The target was the YpoC-like domain-containing protein from Rossellomorea marisflavi.

Target sequence: MKDRVEGQPDKYCSEAHKIPDDGGNSFHPEEAYQNWEEGKGMISTLFKARDASSADEMGRAILWFHQLLFWSNGSEVDLSDWQKAVERLELKPHNVVDRLSFIQENPRLAHSFLQLQELFEEQWKRYAKDRAMKSIKKSSE

Starting minibinder sequence: SPPPTPLQRHIIRLMQQVAIMIVLDYDPQDDAKLAEFYQLLEDNGEDSPEQIAAWERGKKRLIRKKRARIRRNLRILRFLHRLLIATM

This is the structural model for those sequences.
Amino acid sequence: MKDRVEGQPDKYCSEAHKIPDDGGNSFHPEEAYQNWEEGKGMISTLFKARDASSADEMGRAILWFHQLLFWSNGSEVDLSDWQKAVERLELKPHNVVDRLSFIQENPRLAHSFLQLQELFEEQWKRYAKDRAMKSIKKSSE
Amino acid sequence: SPPPTPLQRHIIRLMQQVAIMIVLDYDPQDDAKLAEFYQLLEDNGEDSPEQIAAWERGKKRLIRKKRARIRRNLRILRFLHRLLIATM
């Protein structure tokens, strides 16, 4: 059993497990990215208004990024010792452990929101490329 | 219309891969997004001259590298297209 990241609500992890098991890929990274795409506008608005509730929304977005990160690699989200778990993942942004650690420690900074946006774009690009390359290889059989 | 040969299929696969890389790098809103990010930092008082200058230089460098990569991949794509035609 893998430990959760301290301070993150368990309810976000339980939502990640509602997707039906389909043999070895029971997770859909696309849903995590869609949640981010739908939610980032509110975070931006809260920062523009200097509304402190941006930190709560950043917490949700950080969970969505963990979902995108682990699900892109066919793995369950591991928030307990996430630093070690992330280091073993094949598809990940450069320096993701340091970058994500900064964001988690500074959720009230606009810099953290911008950095998180970069992480989402980088991971989504890596996942989309990997998926497309596998589709090309499969169709050539 | 005969089916593609193994060489033609390989060229087509390479073209698909290059096209995907172009699509993934293409963002016509990069300049507008950069301006929005700068404004957000300013609105939150995270706009010291040092922070803004360093962040702006880094983002502009990344956008320039991305655009150079698109140009290179378009040249590769055009070359692969000519190669495919030459095999027909």
């Amino acid at each position: 059993m893998k430990d959760r990241v301290e301070g993150q609500p368990d309810k976000y992890c339980s939502e990640a497990h509602k997707i039906p098991d389909d043999g070895g890929n029971s997770f859909h990274p696309e849903e995590a990215y869609q949640n981010w795409e739908e939610g980032k506008g509110m975070i931006s608005t809260l920062f523009k208004a200097r509304d402190a509730s941006s930190a709560d929304e950043m917490g949700r977005a950080i969970l969505w990024f963990h979902q995108l990160l682990f699900w892109s690699n066919g793995s369950e989200v591991d928030l307990s010792d996430w630093q070690k778990a992330v280091e073993r993942l094949e598809l990940k942004p450069h320096n993701v452990v340091d970058r994500l650690s900064f964001i988690q420690e500074n959720p009230r900074l606009a810099h953290s929101f911008l950095q998180l946006q970069e992480l989402f774009e980088e991971q989504w690009k890596r996942y989309a490329k990997d998926r497309a390359m596998k589709s090309i290889k499969k169709s050539s059989e | 219309s005969p089916p593609p040969t193994p060489l033609q299929r390989h060229i087509i696969r390479l073209m698909q891969q290059v096209a995907i890389m172009i699509v993934l790098d293409y963002d016509p809103q990069d300049d507008a997004k950069l301006a929005e990010f700068y404004q957000l930092l300013e609105d939150n008082g995270e706009d010291s001259p040092e922070q803004i200058a360093a962040w702006e230089r880094g983002k502009k460098r990344l956008i320039r590298k991305k655009r150079a990569r698109i140009r290179r991949n378009l040249r590769i794509l055009r070359f692969l297209h000519r190669l495919l035609i030459a095999t027909m």

All structures and effects on binding described here were computed, and none has been tested by experiment.

The first variant, E46W/Q51G, changed a loop and helix 3 of the binder. E46 lay against target L109 and A110 and hydrogen bonded to H111 and to the backbone of A110 and H111, while binder Q51 only grazed H111. Carrying both mutations, the modeled complex appeared far less stable than the baseline, here the starting design. No reliable binding pose emerged. Tryptophan may have been too bulky for the site, or glycine may have loosened the helix.

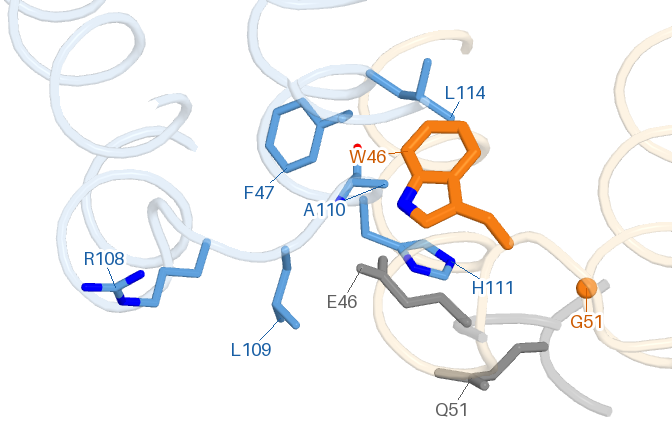
E46W/Q51G overlaid on the baseline pose near target L109, A110 and H111, with old side chains in gray, new ones in orange and target residues in blue. Here and below, any dashes link polar atoms that lie close in one sampled model; a bond that most other predictions lack is treated as absent in the text.

L41K replaced a helix 2 leucine that rested on target A110, H111 and L114. With this mutation, the binder was predicted to hold the target far more loosely, and it could not be placed with confidence. A charged lysine probably suited this largely nonpolar patch poorly.

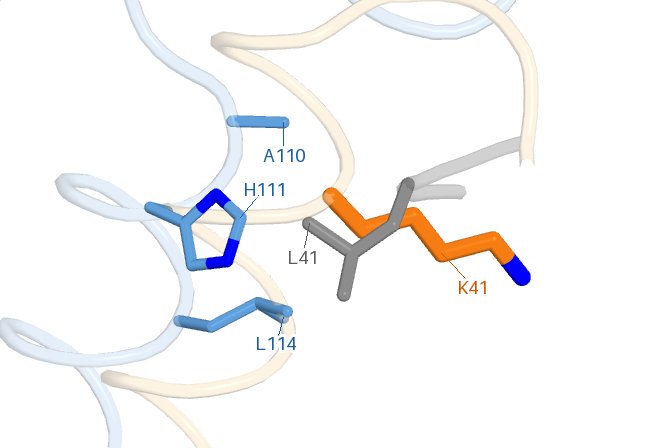
L41K overlaid on the baseline pose beside target A110, H111 and L114.

D43G/R69G removed side chains from helices 2 and 3. D43 had hydrogen bonded through its backbone to target R50, and R69 had sat near the like charge of target K125. Following these mutations, computed binding was greatly reduced, and the pose became uncertain. Glycine tends to destabilize helices, a cost that may have outweighed any relief of repulsion.

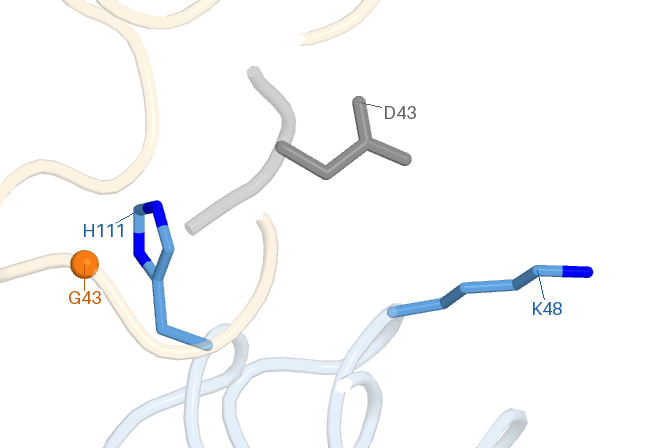
D43G overlaid on the baseline pose, with target K48 and H111.

E46D shortened the loop glutamate that engaged target L109, A110 and H111. The variant was judged likely to bind about as well as the baseline and was not kept. D46 still touched target L109 but lost the hydrogen bonds, while binder W55 gained contact with target H111. Those bonds were apparently either dispensable or offset by the new packing.

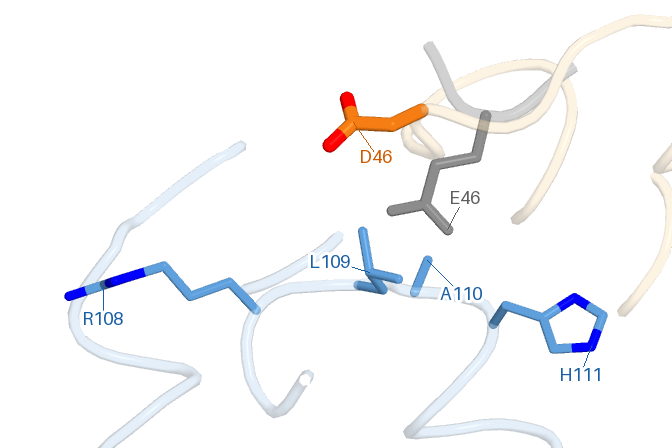
E46D beside target R108, L109, A110 and H111.

Q16L/N44Y altered Q16, which leaned on target I136 from helix 1, and N44, which touched target F47 and A110 from helix 2 and hydrogen bonded to the F47 backbone. The pair was expected to weaken binding severely. The model gave no dependable pose. Tyrosine may have overfilled the space used by asparagine, though Q16L could also have contributed.

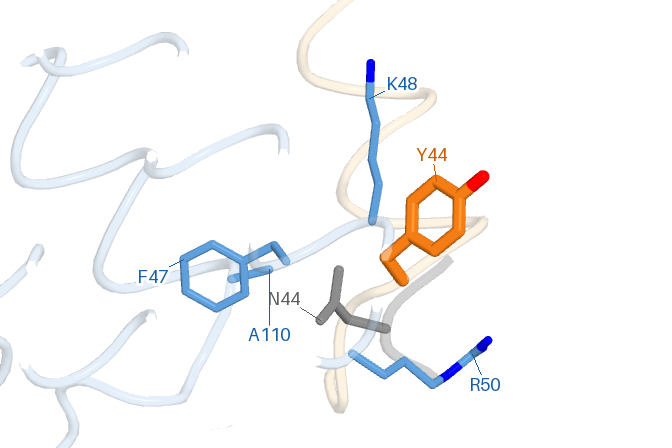
N44Y with target F47, K48, R50 and A110.

In D25E/K33Y, the original helix 1 aspartate formed a salt bridge with target K125, and the helix 2 lysine scarcely reached target E121. With these mutations, the predicted complex looked much less stable than the baseline. Its geometry was too uncertain to show whether the longer acid or the new ring was responsible.

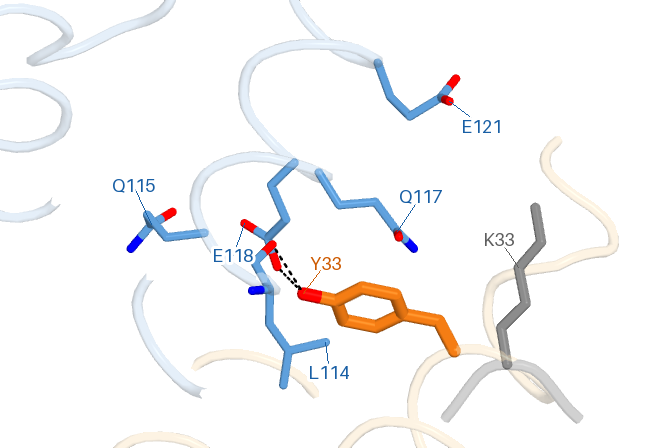
K33Y near target L114, Q117, E118 and E121.

F37K exchanged a helix 2 phenylalanine, seated against target L114 and Q117, for lysine. This binder was predicted to grip the target far more tightly and became the baseline. K37 kept the L114 contact and gave up Q117. Elsewhere, binder I20 reached target M133 and binder W55 reached target H111, while binder E46 lost its bond to the H111 backbone. Lysine can pack through its hydrocarbon stem, and its charge may have suited nearby target E121, although no salt bridge appeared.

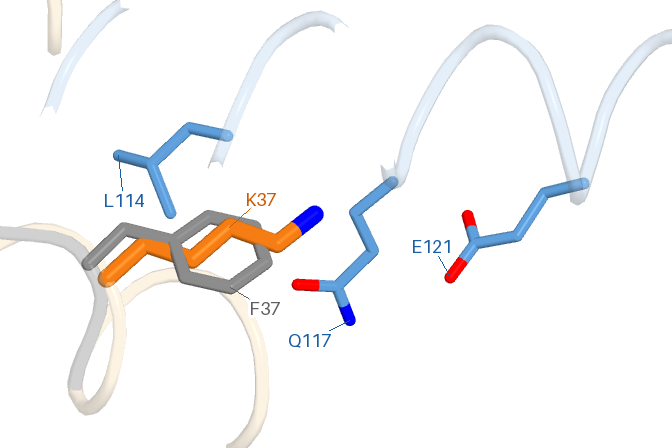
F37K with target L114, Q117 and E121.

L24R changed a helix 1 leucine that lay on target K129 in the new baseline. After this mutation, modeled binding fell sharply, with no trustworthy pose. Arginine probably met repulsion from target K125 and K129, whereas leucine could rest on a lysine's stem without adding charge.

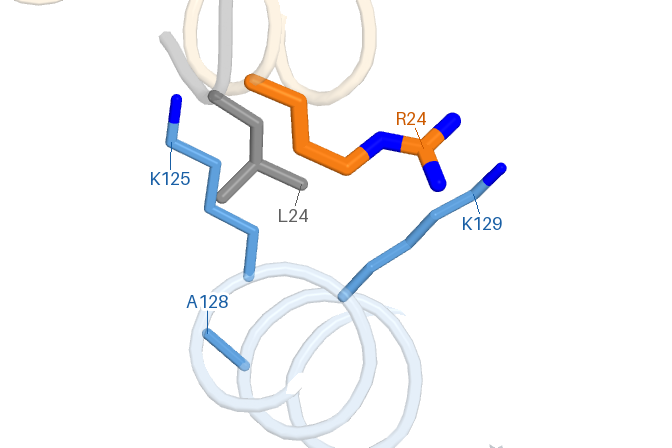
L24R overlaid on the baseline pose near target K125, A128 and K129.

Q16A/N44E returned to Q16, still against target I136, and N44, which now touched target A110 and hydrogen bonded to target R50 and the F47 backbone. The variant was predicted to bind far less avidly than the baseline. It had no well-defined pose. Glutamate lacks the side-chain hydrogen bond donor of asparagine, and alanine offers less packing surface than glutamine, so either change could have mattered.

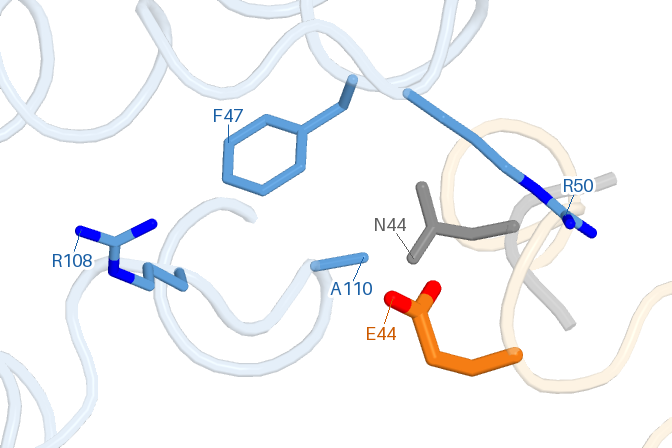
N44E overlaid on the baseline pose among target F47, R50, R108 and A110.

Q17M/E46Q replaced a helix 1 glutamine lying on target M133 and I136, along with the loop glutamate that touched target L109 and A110 and bonded to the A110 backbone. The pair was expected to improve binding and was carried forward. M17 kept the same partners, and Q46 hydrogen bonded to the backbone of target R108 as well as A110, although binder D47 lost its packing against target H111. Methionine plausibly matched its nonpolar neighbors, and an amide can donate a bond that a carboxylate cannot. Neither mutation was tested alone.

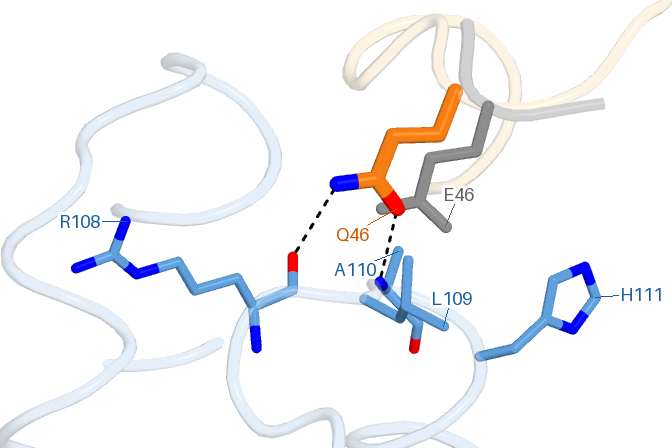
E46Q beside target R108, L109, A110 and H111.

N44A trimmed the asparagine that bonded to the target's F47 backbone and R50 and touched its A110. Carrying this mutation, the computed complex appeared far less stable than the baseline. A44 rested on target F47, but the hydrogen bonds were gone, and extra packing by binder L40 and Q46 did not compensate. This single change suggested that the amide helped anchor the end of helix 2.

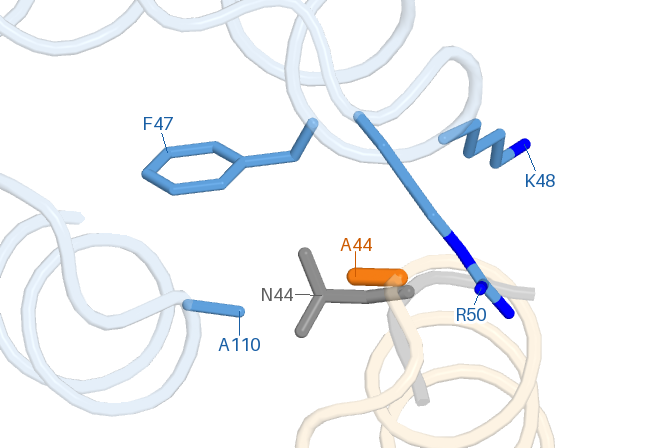
N44A with target F47, K48, R50 and A110.

R13M/I20V changed helix 1, where R13 touched target I136 and I20 touched target A132, M133 and I136. With these mutations, the binder was predicted to bind more tightly, and it became the baseline. M13 spread over target I136, K137 and S140, V20 retained A132 and M133, and binder M17 gained target K137. Removing a positive charge near K137 may have helped, as may a closer fit around the smaller valine, but the effects were not separated.

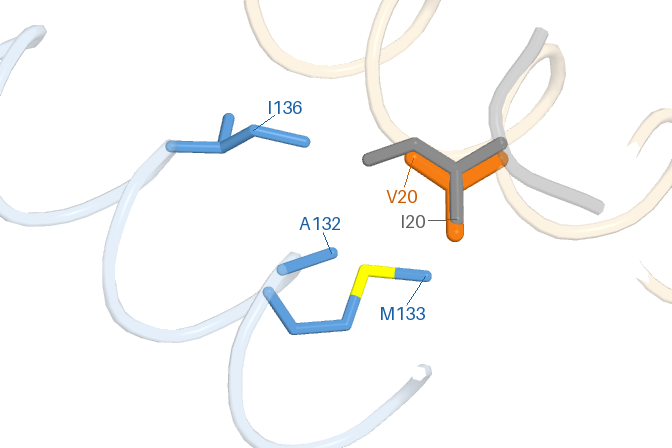
I20V against target A132, M133 and I136.

L40Y/W55Q replaced the helix 2 leucine that met target S44, K48 and F113 and the helix 3 tryptophan that covered target H111 and L114. Following these mutations, predicted binding was strongly reduced. Y40 contacted target K48, A110, F113 and L114, whereas Q55 only brushed H111. Binder N44 lost its hydrogen bonds, although binder K37 gained a salt bridge to target E118. The disturbed anchor and the missing tryptophan surface probably both contributed.

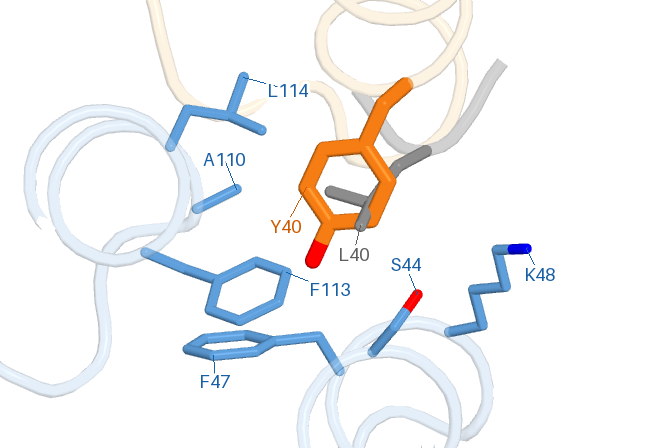
L40Y, from the L40Y/W55Q variant, among target S44, K48, A110, F113 and L114.

Q29N shortened a binder loop residue that had no lasting contact with the target. The variant was expected to bind about as well as the baseline, which stayed in place. N29 was likewise out of steady contact, which probably explained the lack of effect.

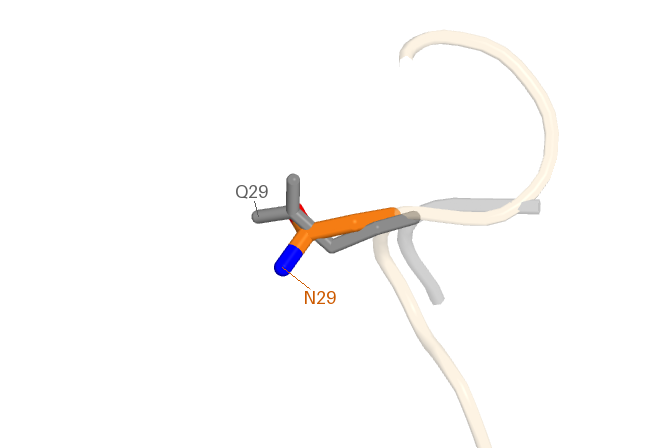
Q29N, with no target residue close enough to be drawn.

L41F/G45L enlarged the helix 2 leucine on target H111 and L114 and a loop glycine that skimmed target R50. The pair was expected to weaken binding greatly. F41 kept only L114, and L45 still hardly reached R50. Binder L40, N44 and Q46 lost their respective contacts with target S44, R50 and R108, suggesting that added bulk at one or both positions had displaced the neighboring residues.

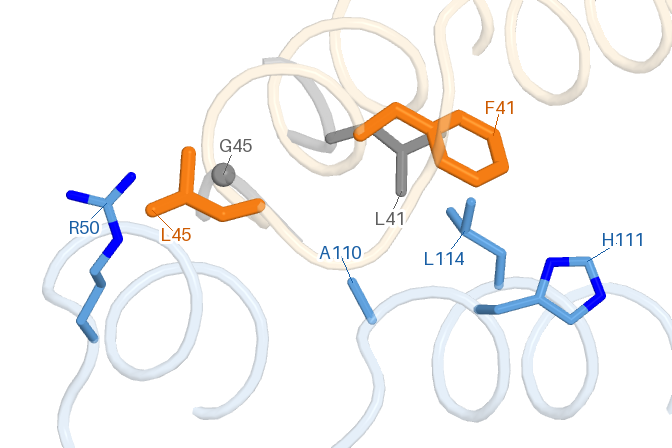
L41F/G45L with target R50, A110, H111 and L114.

L40Y was then tried alone, again replacing the leucine against target S44, K48 and F113. The modeled complex appeared less stable than the baseline. Y40 lay on target A110, F113 and L114, while binder D43 lost target K48 and binder N44 again lost its hydrogen bonds. Tyrosine thus seemed sufficient to disturb the anchor, and the larger loss with L40Y/W55Q implied a further cost from removing W55.

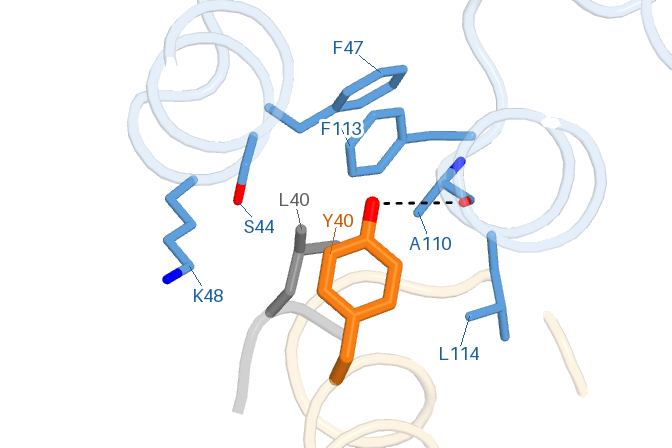
L40Y among target S44, F47, K48, A110, F113 and L114.

N44Q/D47M lengthened the asparagine bonded to target F47 and R50 and replaced a loop aspartate that hydrogen bonded to target H111. This binder was predicted to bind much like the baseline and was not adopted. Q44 preserved the hydrogen bonds, M47 lay against H111, and other packing contacts were both gained and lost. Unlike the other replacements at position 44, glutamine retained an amide, which may explain why it was tolerated.

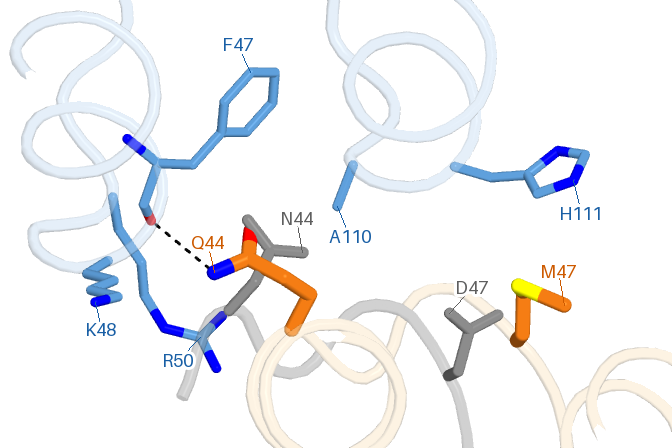
N44Q/D47M with target F47, R50, A110 and H111.

L41W/W55H changed two binder residues that shared target H111 and L114. After these mutations, computed binding was much reduced. W41 kept those partners, while H55 left them and hydrogen bonded to target E118. Binder L24 gained target A128, but binder L40 and D43 lost their packing on target S44 and K48, respectively. Crowding at position 41, lost coverage at position 55, or both may have outweighed the new contacts.

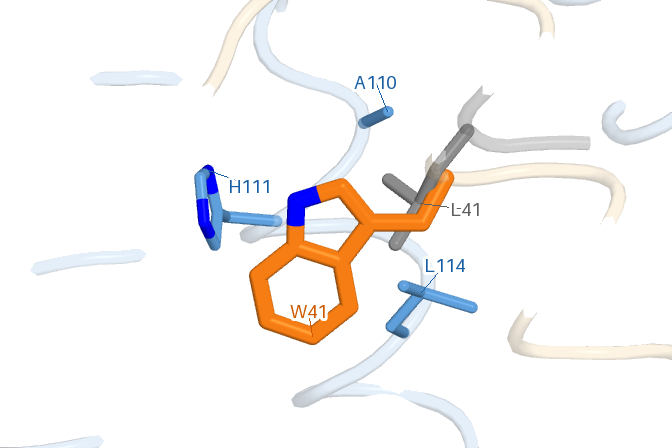
L41W beside target A110, H111 and L114.

R9V/D43A altered a helix 1 arginine at the edge of contact with target S140 and the helix 2 aspartate that touched target K48 and bonded to target R50. The variant was judged likely to bind about as avidly as the baseline and was set aside. V9 rested on S140, and A43 preserved the aspartate's contacts. Because the bond to R50 came from the binder's backbone, the acidic side chain seemed unnecessary.

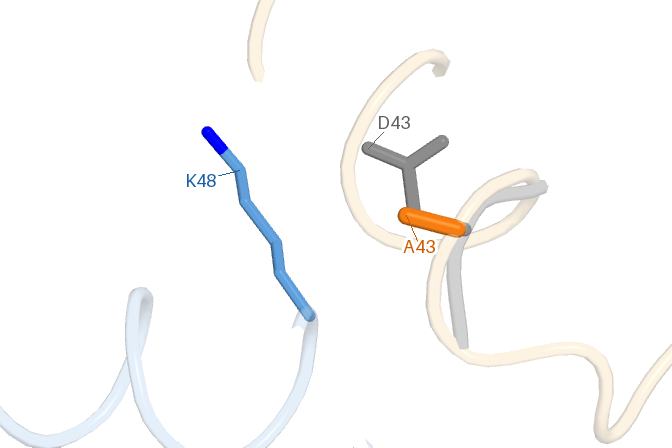
D43A next to target K48.

The best design overall carried R13M/Q17M/I20V/F37K/E46Q and was predicted to bind far better than the starting design, with a confidently modeled interface.

Final sequence: SPPPTPLQRHIIMLMQMVAVMIVLDYDPQDDAKLAEKYQLLEDNGQDSPEQIAAWERGKKRLIRKKRARIRRNLRILRFLHRLLIATM

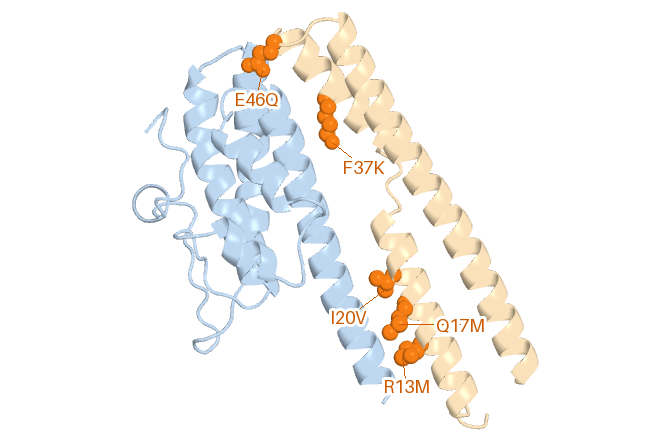
The whole final complex, with the target in pale blue, the binder in pale orange and side chains that differ from the start as orange spheres.

Against this target, the predictions favored nonpolar side chains on binder helix 1, with M13, M17 and V20 joining Q16 along the target helix from A132 to S140, and L24 resting on target K129. On helix 2, they favored lysine over phenylalanine at position 37 and leucines at 40 and 41, which together with W55 covered the target surface around H111, F113 and L114. Amides at binder positions 44 and 46 suited the target's backbone at F47, R108 and A110, with the clearest evidence at 44. Binder D47 and K59 added polar contacts with target H111 and E118, although D47 appeared replaceable and K59 was never varied.

Single mutations argued against arginine at binder position 24, tyrosine at 40, lysine at 41 and alanine at 44. Paired mutations cautioned, less directly, against large rings at 41, 44 or 46, glycine within helices and the loss of W55. Across the series, extra contacts did not rescue predicted binding when the hydrogen bonds at binder position 44 were lost.